The target is the head-to-tail stopper from Emilbogenvirinae.

Target sequence: MKRLLAPFAGLRFRREYAVEWVHLAPDTERPGEQKVVTTQSEATRSWEVARSASKWLNGAPGVIWARVVERSVREEREHWWLPWRTTGETRWYELELGGSEGKPIFQTD

Starting minibinder sequence: EEGLKFIGFSKEFDEKTRILTATFTFRDKEGREIVQIMYIRVKDEDELRFMARIAYYLKEALSQ

This is the structural model for those sequences.
């Protein structure tokens, strides 16, 4: 069922970021062996924190590589006095780094 | 890299500077200590929790 909020009720989109990294971990099902594990952080609204974490992880012991991923999150509220709630999100995808020298828009201003 | 044994972890947060420091200590085959230190400035509690969680995951992975 589509939820159409009242006029002037809130619908908005925001971006979330996370760090995804690949590392070696012991294989609990095959003792003495290792497996490659992909791990993702919880979401953050700060691109800067995700980028710093990615840079740090790329140099960390046991980590093969790390990258920043992003998604769009849909939020709704039924009335302007109610808190926003998450009603949908896209899948995670790699943050594009080819723009303004890999910097996000925050460098403006 | 090869032959490094993870032997220590510490995490500190300086509220004045808002810098989180995570320290990872290893020992090589010759018994020498090797220290890797991470610094990051965090602006609020959510960012602090985010970075601290990552440091925790790395510590746990290295401890296995």
């Amino acid at each position: 069922m589509k939820r159409l909020l009242a006029p002037f009720a809130g619908l908005r989109f925001r971006r979330e970021y996370a760090v995804e990294w690949v590392h070696l971990a012991p294989d609990t099902e095959r003792p003495g062996e290792q497996k490659v594990v992909t791990t993702q952080s919880e979401a953050t609204r700060s691109w800067e924190v995700a980028r710093s974490a990615s840079k740090w992880l790329n140099g960390a012991p046991g980590v093969i590589w790390a990258r920043v991923v992003e998604r769009s999150v849909r939020e709704e509220r039924e009335h302007w006095w109610l808190p926003w709630r998450t009603t949908g999100e896209t899948r995670w995808y790699e943050l594009e780094l080819g723009g303004s020298e890999g910097k996000p828009i925050f460098q403006t201003d | 890299e090869e032959g490094l044994k993870f032997i220590g972890f510490s995490k500190e947060f300086d509220e004045k500077t808002r810098i989180l420091t995570a320290t990872f200590t290893f020992r090589d085959k010759e018994g020498r200590e090797i220290v890797q230190i991470m610094y990051i400035r965090v602006k609020d509690e959510d960012e602090l929790r985010f970075m601290a969680r990552i440091a925790y995951y790395l510590k746990e992975a290295l401890s296995q």

All structures and binding outcomes described here are computed by a structure prediction model rather than measured.

## Step 1: Y57K

Y57K is predicted to improve binding over the starting design and becomes the reference. The tyrosine, on the binder's helix, rests against target W21. Lysine preserves that contact and adds a hydrogen bond to the backbone of target Q40, so its flexible carbon chain and terminal amine may both be useful. Elsewhere, binder R53 meets target E42, while binder L58 and L62 lose some packing.

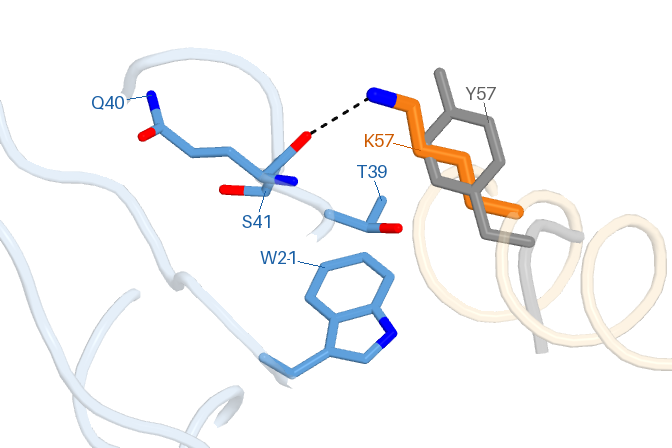
Y57K with target W21, T39, Q40 and S41, showing the old side chain in gray, the new in orange and target residues in blue. Here and below, any dashes link polar atoms that lie close in one sampled model; the text follows the consensus of the predictions, so the two can differ.

## Step 2: R53V+L62V

R53V+L62V comes out behind in the prediction and is dropped. On the binder's helix, R53 forms a salt bridge with target E42, which the short, uncharged valine scarcely reaches. Position 62 only grazes target P61 with either residue. The lost charge pair is the likelier cause, although neither change is isolated.

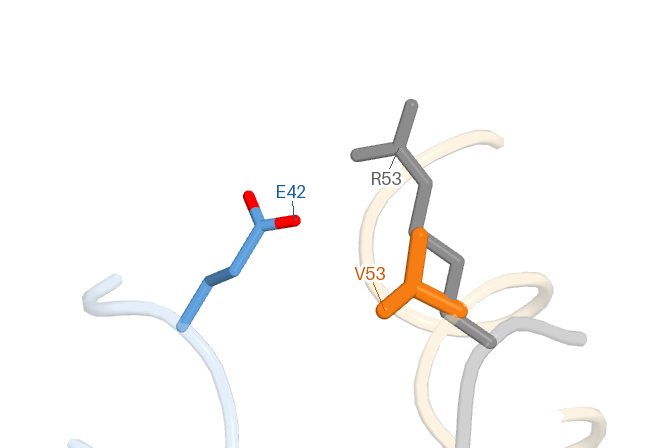
R53V beside target E42.

## Step 3: E47K

Predicted affinity is about the same with E47K, and the reference stands. This helix position stays against target V49, and lysine adds a hydrogen bond to target S52. The sign of the charge seems to matter little here.

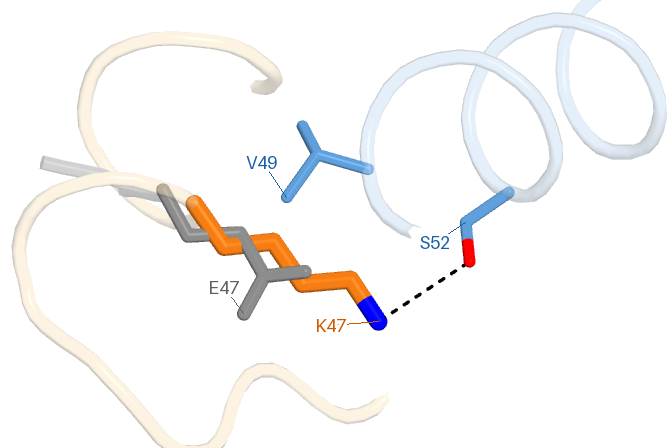
E47K with target V49 and S52.

## Step 4: F24Y+I40K

F24Y+I40K is predicted to impair binding and is set aside. On the binder's second strand, tyrosine keeps the phenylalanine's contact with target P61. On the third, lysine trades the isoleucine's packing against target S52 and W56 for a hydrogen bond to S52, making position 40 the stronger suspect.

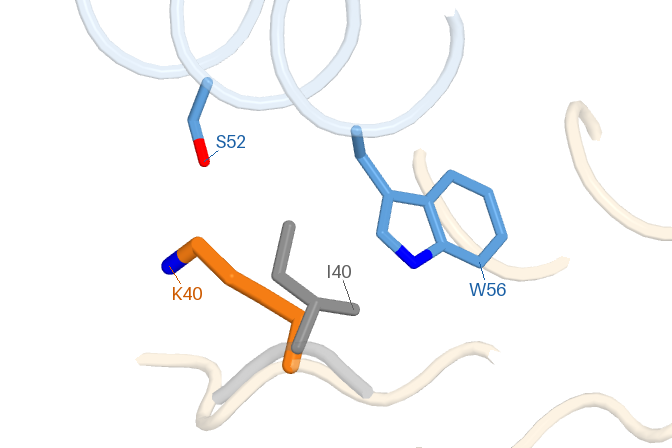
I40K, from the paired change, with target S52 and W56.

## Step 5: I40K

I40K alone also has lower predicted affinity than the reference. Lysine makes only glancing contact with target S52 and W56, suggesting that a charged side chain is a poor substitute for isoleucine beside the indole ring. This change could account for the previous result, leaving the effect of F24Y unresolved.

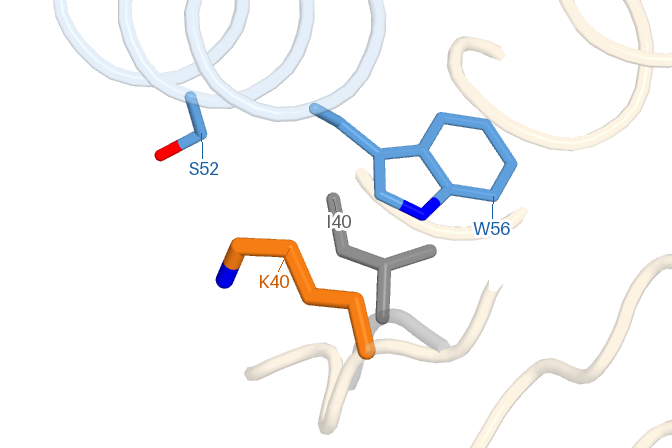
I40K alone, with target S52 and W56.

## Step 6: I54V+K57M

I54V+K57M is predicted to be tolerated but is not carried forward. In the binder's helix, the smaller valine retains target W56 and L57 while losing W21 and S41. Methionine still lies against target W21 but cannot donate the hydrogen bond to Q40. The contacts do not explain why these losses cost so little.

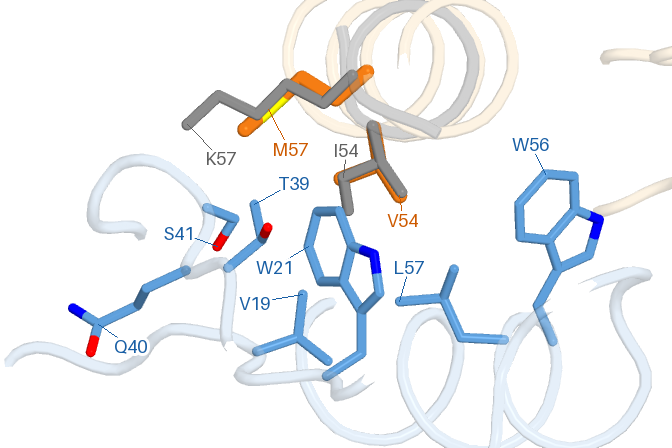
I54V+K57M among target residues including W21, Q40, S41, W56 and L57.

## Step 7: M38L

M38L comes out level in the prediction, so methionine stays. From the third strand, leucine reaches target W56 and A60 but no longer P61, and binder I40 loses contact with W56. Another medium-sized aliphatic residue appears adequate for this nonpolar patch.

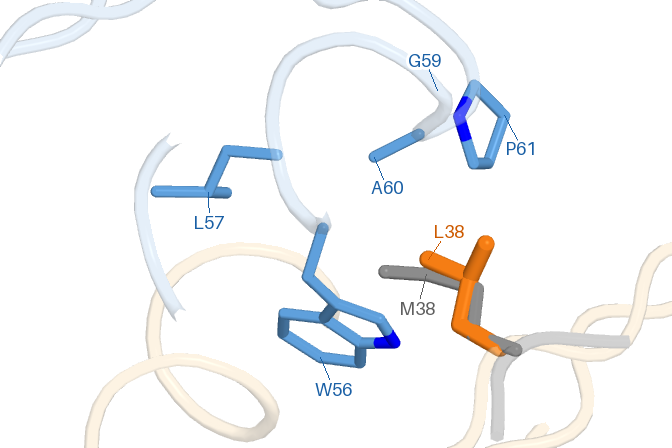
M38L with target W56, L57, G59, A60 and P61.

## Step 8: Q36K+I40V

Q36K+I40V leaves predicted affinity essentially unchanged and is not adopted. Both changes lie on the third strand. Lysine touches target P61 as glutamine does, while valine gives up target S52 but keeps W56. Set against I40K, this suggests that nonpolar contact with W56 is the main role of position 40.

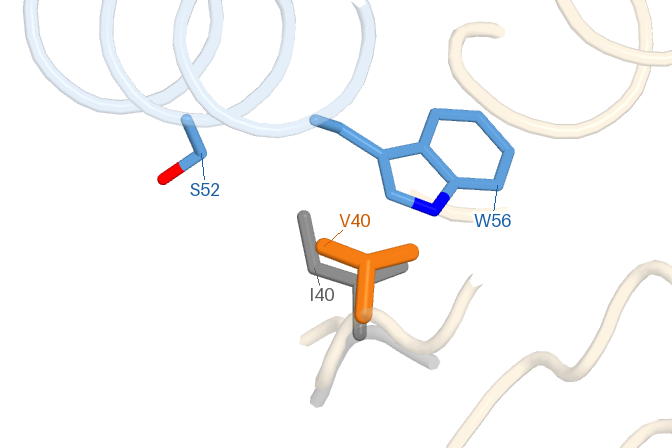
I40V beside target S52 and W56.

## Step 9: Q64S

Q64S is predicted to be neutral, and the reference is retained. Shortening the binder's last residue removes most of its contact with target P26, which therefore seems to contribute little.

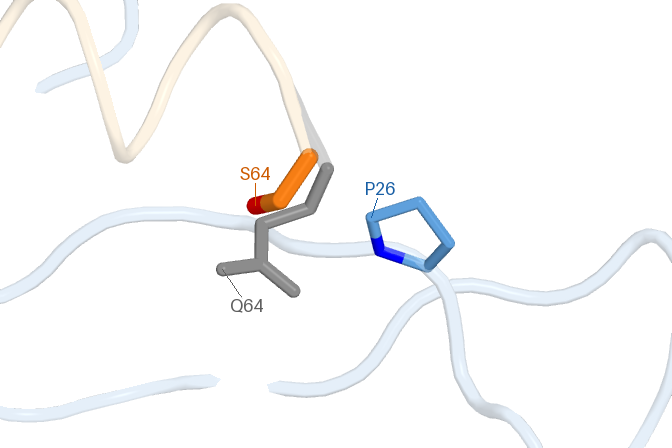
Q64S beside target P26.

## Step 10: F24I

F24I is predicted to be damaging, so phenylalanine remains. The strand residue's contact moves from target P61 to W56, and binder L58 gains contact with target L57. Aromatic faces stack well against proline rings, and the new aliphatic contacts may not make up for that pairing.

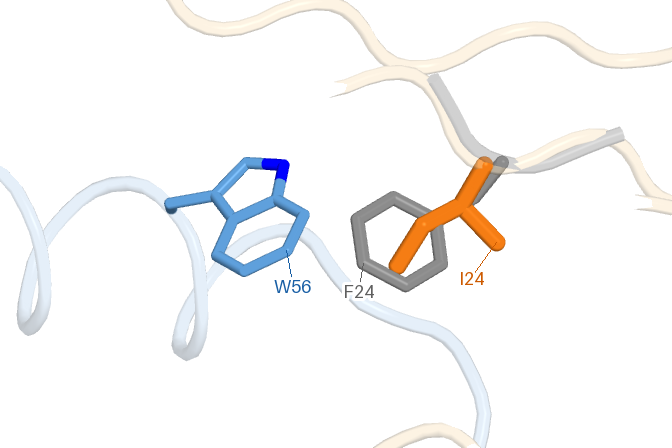
F24I near target W56, with the old binder laid onto the new pose.

## Step 11: I40H

With I40H, predicted affinity is lower and the change is discarded. Histidine loses the isoleucine's contact with target W56 and only brushes S52. Taken with lysine and valine, it points to a preference for a branched, nonpolar side chain at this strand position.

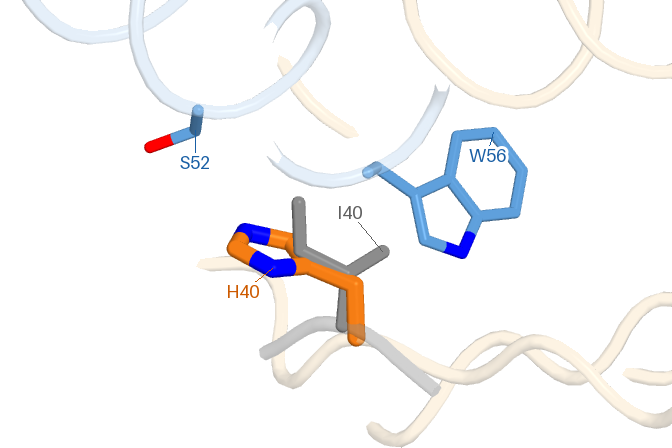
I40H with target S52 and W56.

## Step 12: E1M+A61G

E1M+A61G comes out ahead in the prediction and joins Y57K in the reference. The binder's N-terminal glutamate has no stable partner on the target, whereas methionine reaches target P61 and G62. In the helix, alanine grazes target H23, and glycine lightly approaches the stretch from H23 to P26. Either added nonpolar contact or the room left by the methyl group could help, but their effects are not separated.

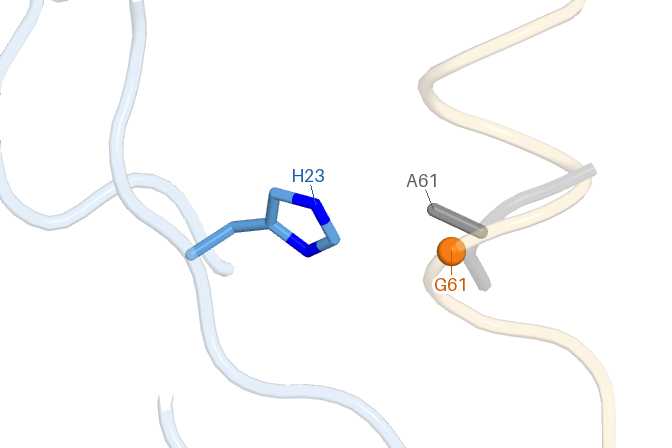
A61G beside target H23.

## Step 13: L58V

L58V is predicted to be advantageous and enters the reference. Leucine at this helix position contacts target A60, while valine meets both A60 and P61. Binder M38 gains target G59 and binder A55 gains target W56, although binder M51 loses target V49 and S52. The shorter side chain may let the helix settle more snugly at this end of the site.

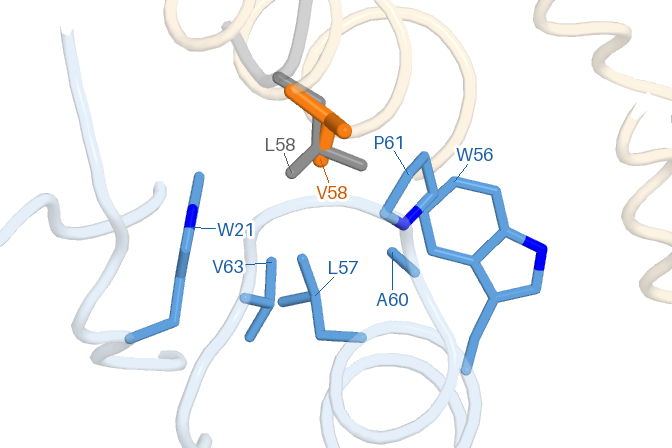
L58V with target W21, W56, L57, A60, P61 and V63.

## Step 14: M38W+R53K

M38W+R53K falls far behind in the prediction and is rejected. Lysine preserves the helix's salt bridge with target E42. Tryptophan on the strand keeps target W56 and A60 and exchanges G59 for P61, while binder I40 loses target S52 and binder M51 loses target W56. Crowding by the large ring is plausible, though a contribution from R53K cannot be excluded.

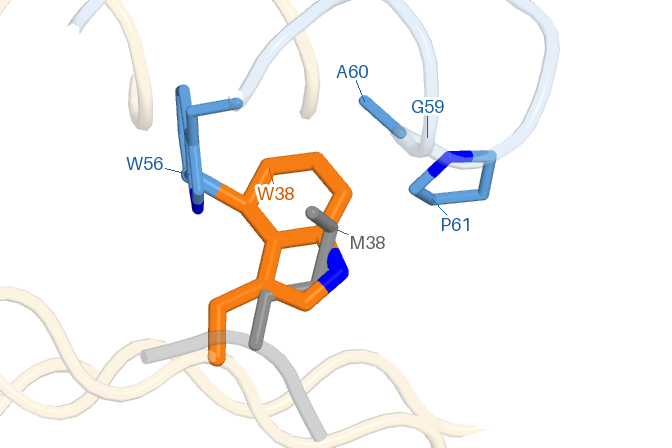
M38W with target W56, G59, A60 and P61.

## Step 15: K43Q

K43Q makes no appreciable difference to predicted binding and is not kept. Neither residue at this binder loop position contacts the target consistently, which fits the lack of response to losing the charge.

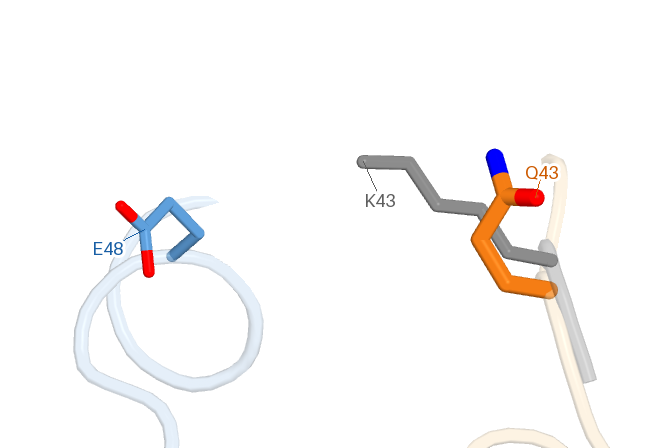
K43Q with target E48.

## Step 16: L62Y

Predicted affinity is far lower with L62Y, so leucine stays. Near the end of the helix, tyrosine keeps contact with target P61 and adds a hydrogen bond to its backbone. Despite some new packing elsewhere, binder F24 loses P61, and target G59 loses both its hydrogen bond from binder Q36 and its contact with binder M38. The bulky ring may displace the binder's strands from this part of the target.

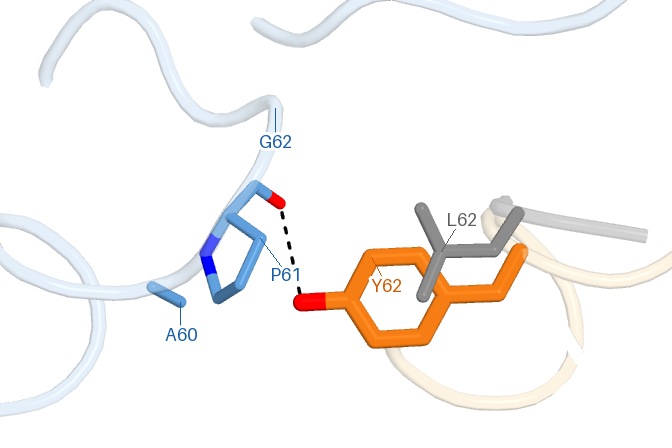
L62Y with target A60, P61 and G62.

## Step 17: A22L+F26I

A22L+F26I is predicted to impair binding severely and is dropped. On the second strand, leucine loses the alanine's faint contact with target W56, while isoleucine still meets target P61. On the adjacent strand, binder M38 loses target G59 and A60, and binder I40 loses target W56. The pair may disturb how the sheet sits, but neither change can be singled out.

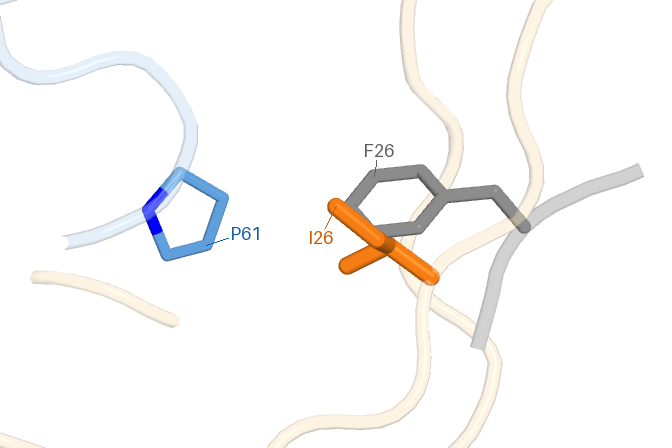
F26I beside target P61.

## Step 18: L62H

L62H is predicted to be tolerated, without displacing the reference. Like tyrosine, histidine keeps the contact with target P61 and hydrogen bonds to its backbone. Binder V58 loses P61, but the strand contacts survive. This suggests that tyrosine's penalty comes from its greater size rather than from the hydrogen bond.

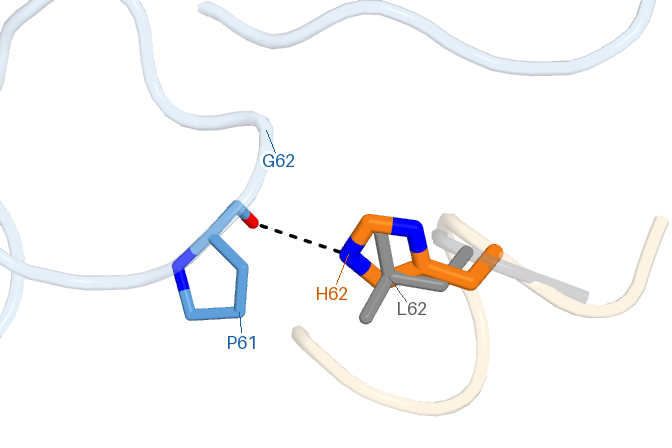
L62H with target P61 and G62.

## The final design

The best design carries E1M+Y57K+L58V+A61G. It comes out far ahead of the start in the prediction, and its interface is modelled with confidence.

Final sequence: MEGLKFIGFSKEFDEKTRILTATFTFRDKEGREIVQIMYIRVKDEDELRFMARIAYKVKEGLSQ

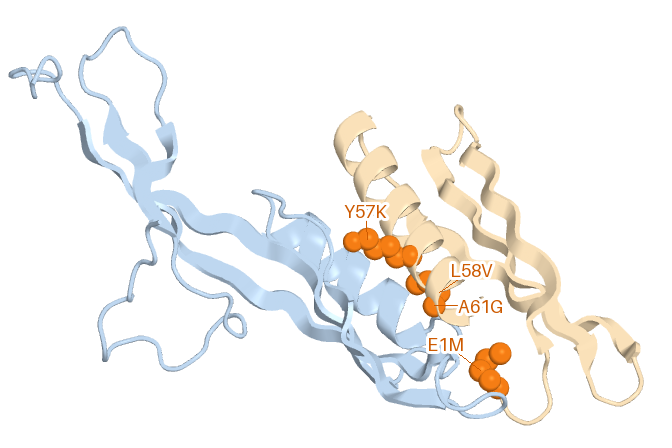
The final complex, with the target pale blue, the binder pale orange and side chains that differ from the start as orange spheres.

The predictions favor a closely fitted, largely nonpolar surface over target W56, L57, A60 and P61. On the binder's strands, this means aromatic F24 and F26 against the proline, methionine or leucine at 38, and a branched aliphatic residue at 40. The helix contributes F50, M51, I54 and A55, with valine preferred to leucine at 58, and M1 and G61 are favored as a pair. Polar contacts border this core: binder R49 and R53 pair with target E42, binder K57 lies against target W21 and reaches the Q40 backbone, and binder Q36 bonds to the backbone of target G59, although both hydrogen bonds appear dispensable in some variants.

Binder positions 43, 47 and 64 accept the polar substitutions tried. The predictions disfavor lysine or histidine at 40, isoleucine at 24 and especially tyrosine at 62. On the less direct evidence of paired changes, they also argue against removing the positive charge at 53, placing tryptophan at 38, or combining A22L with F26I.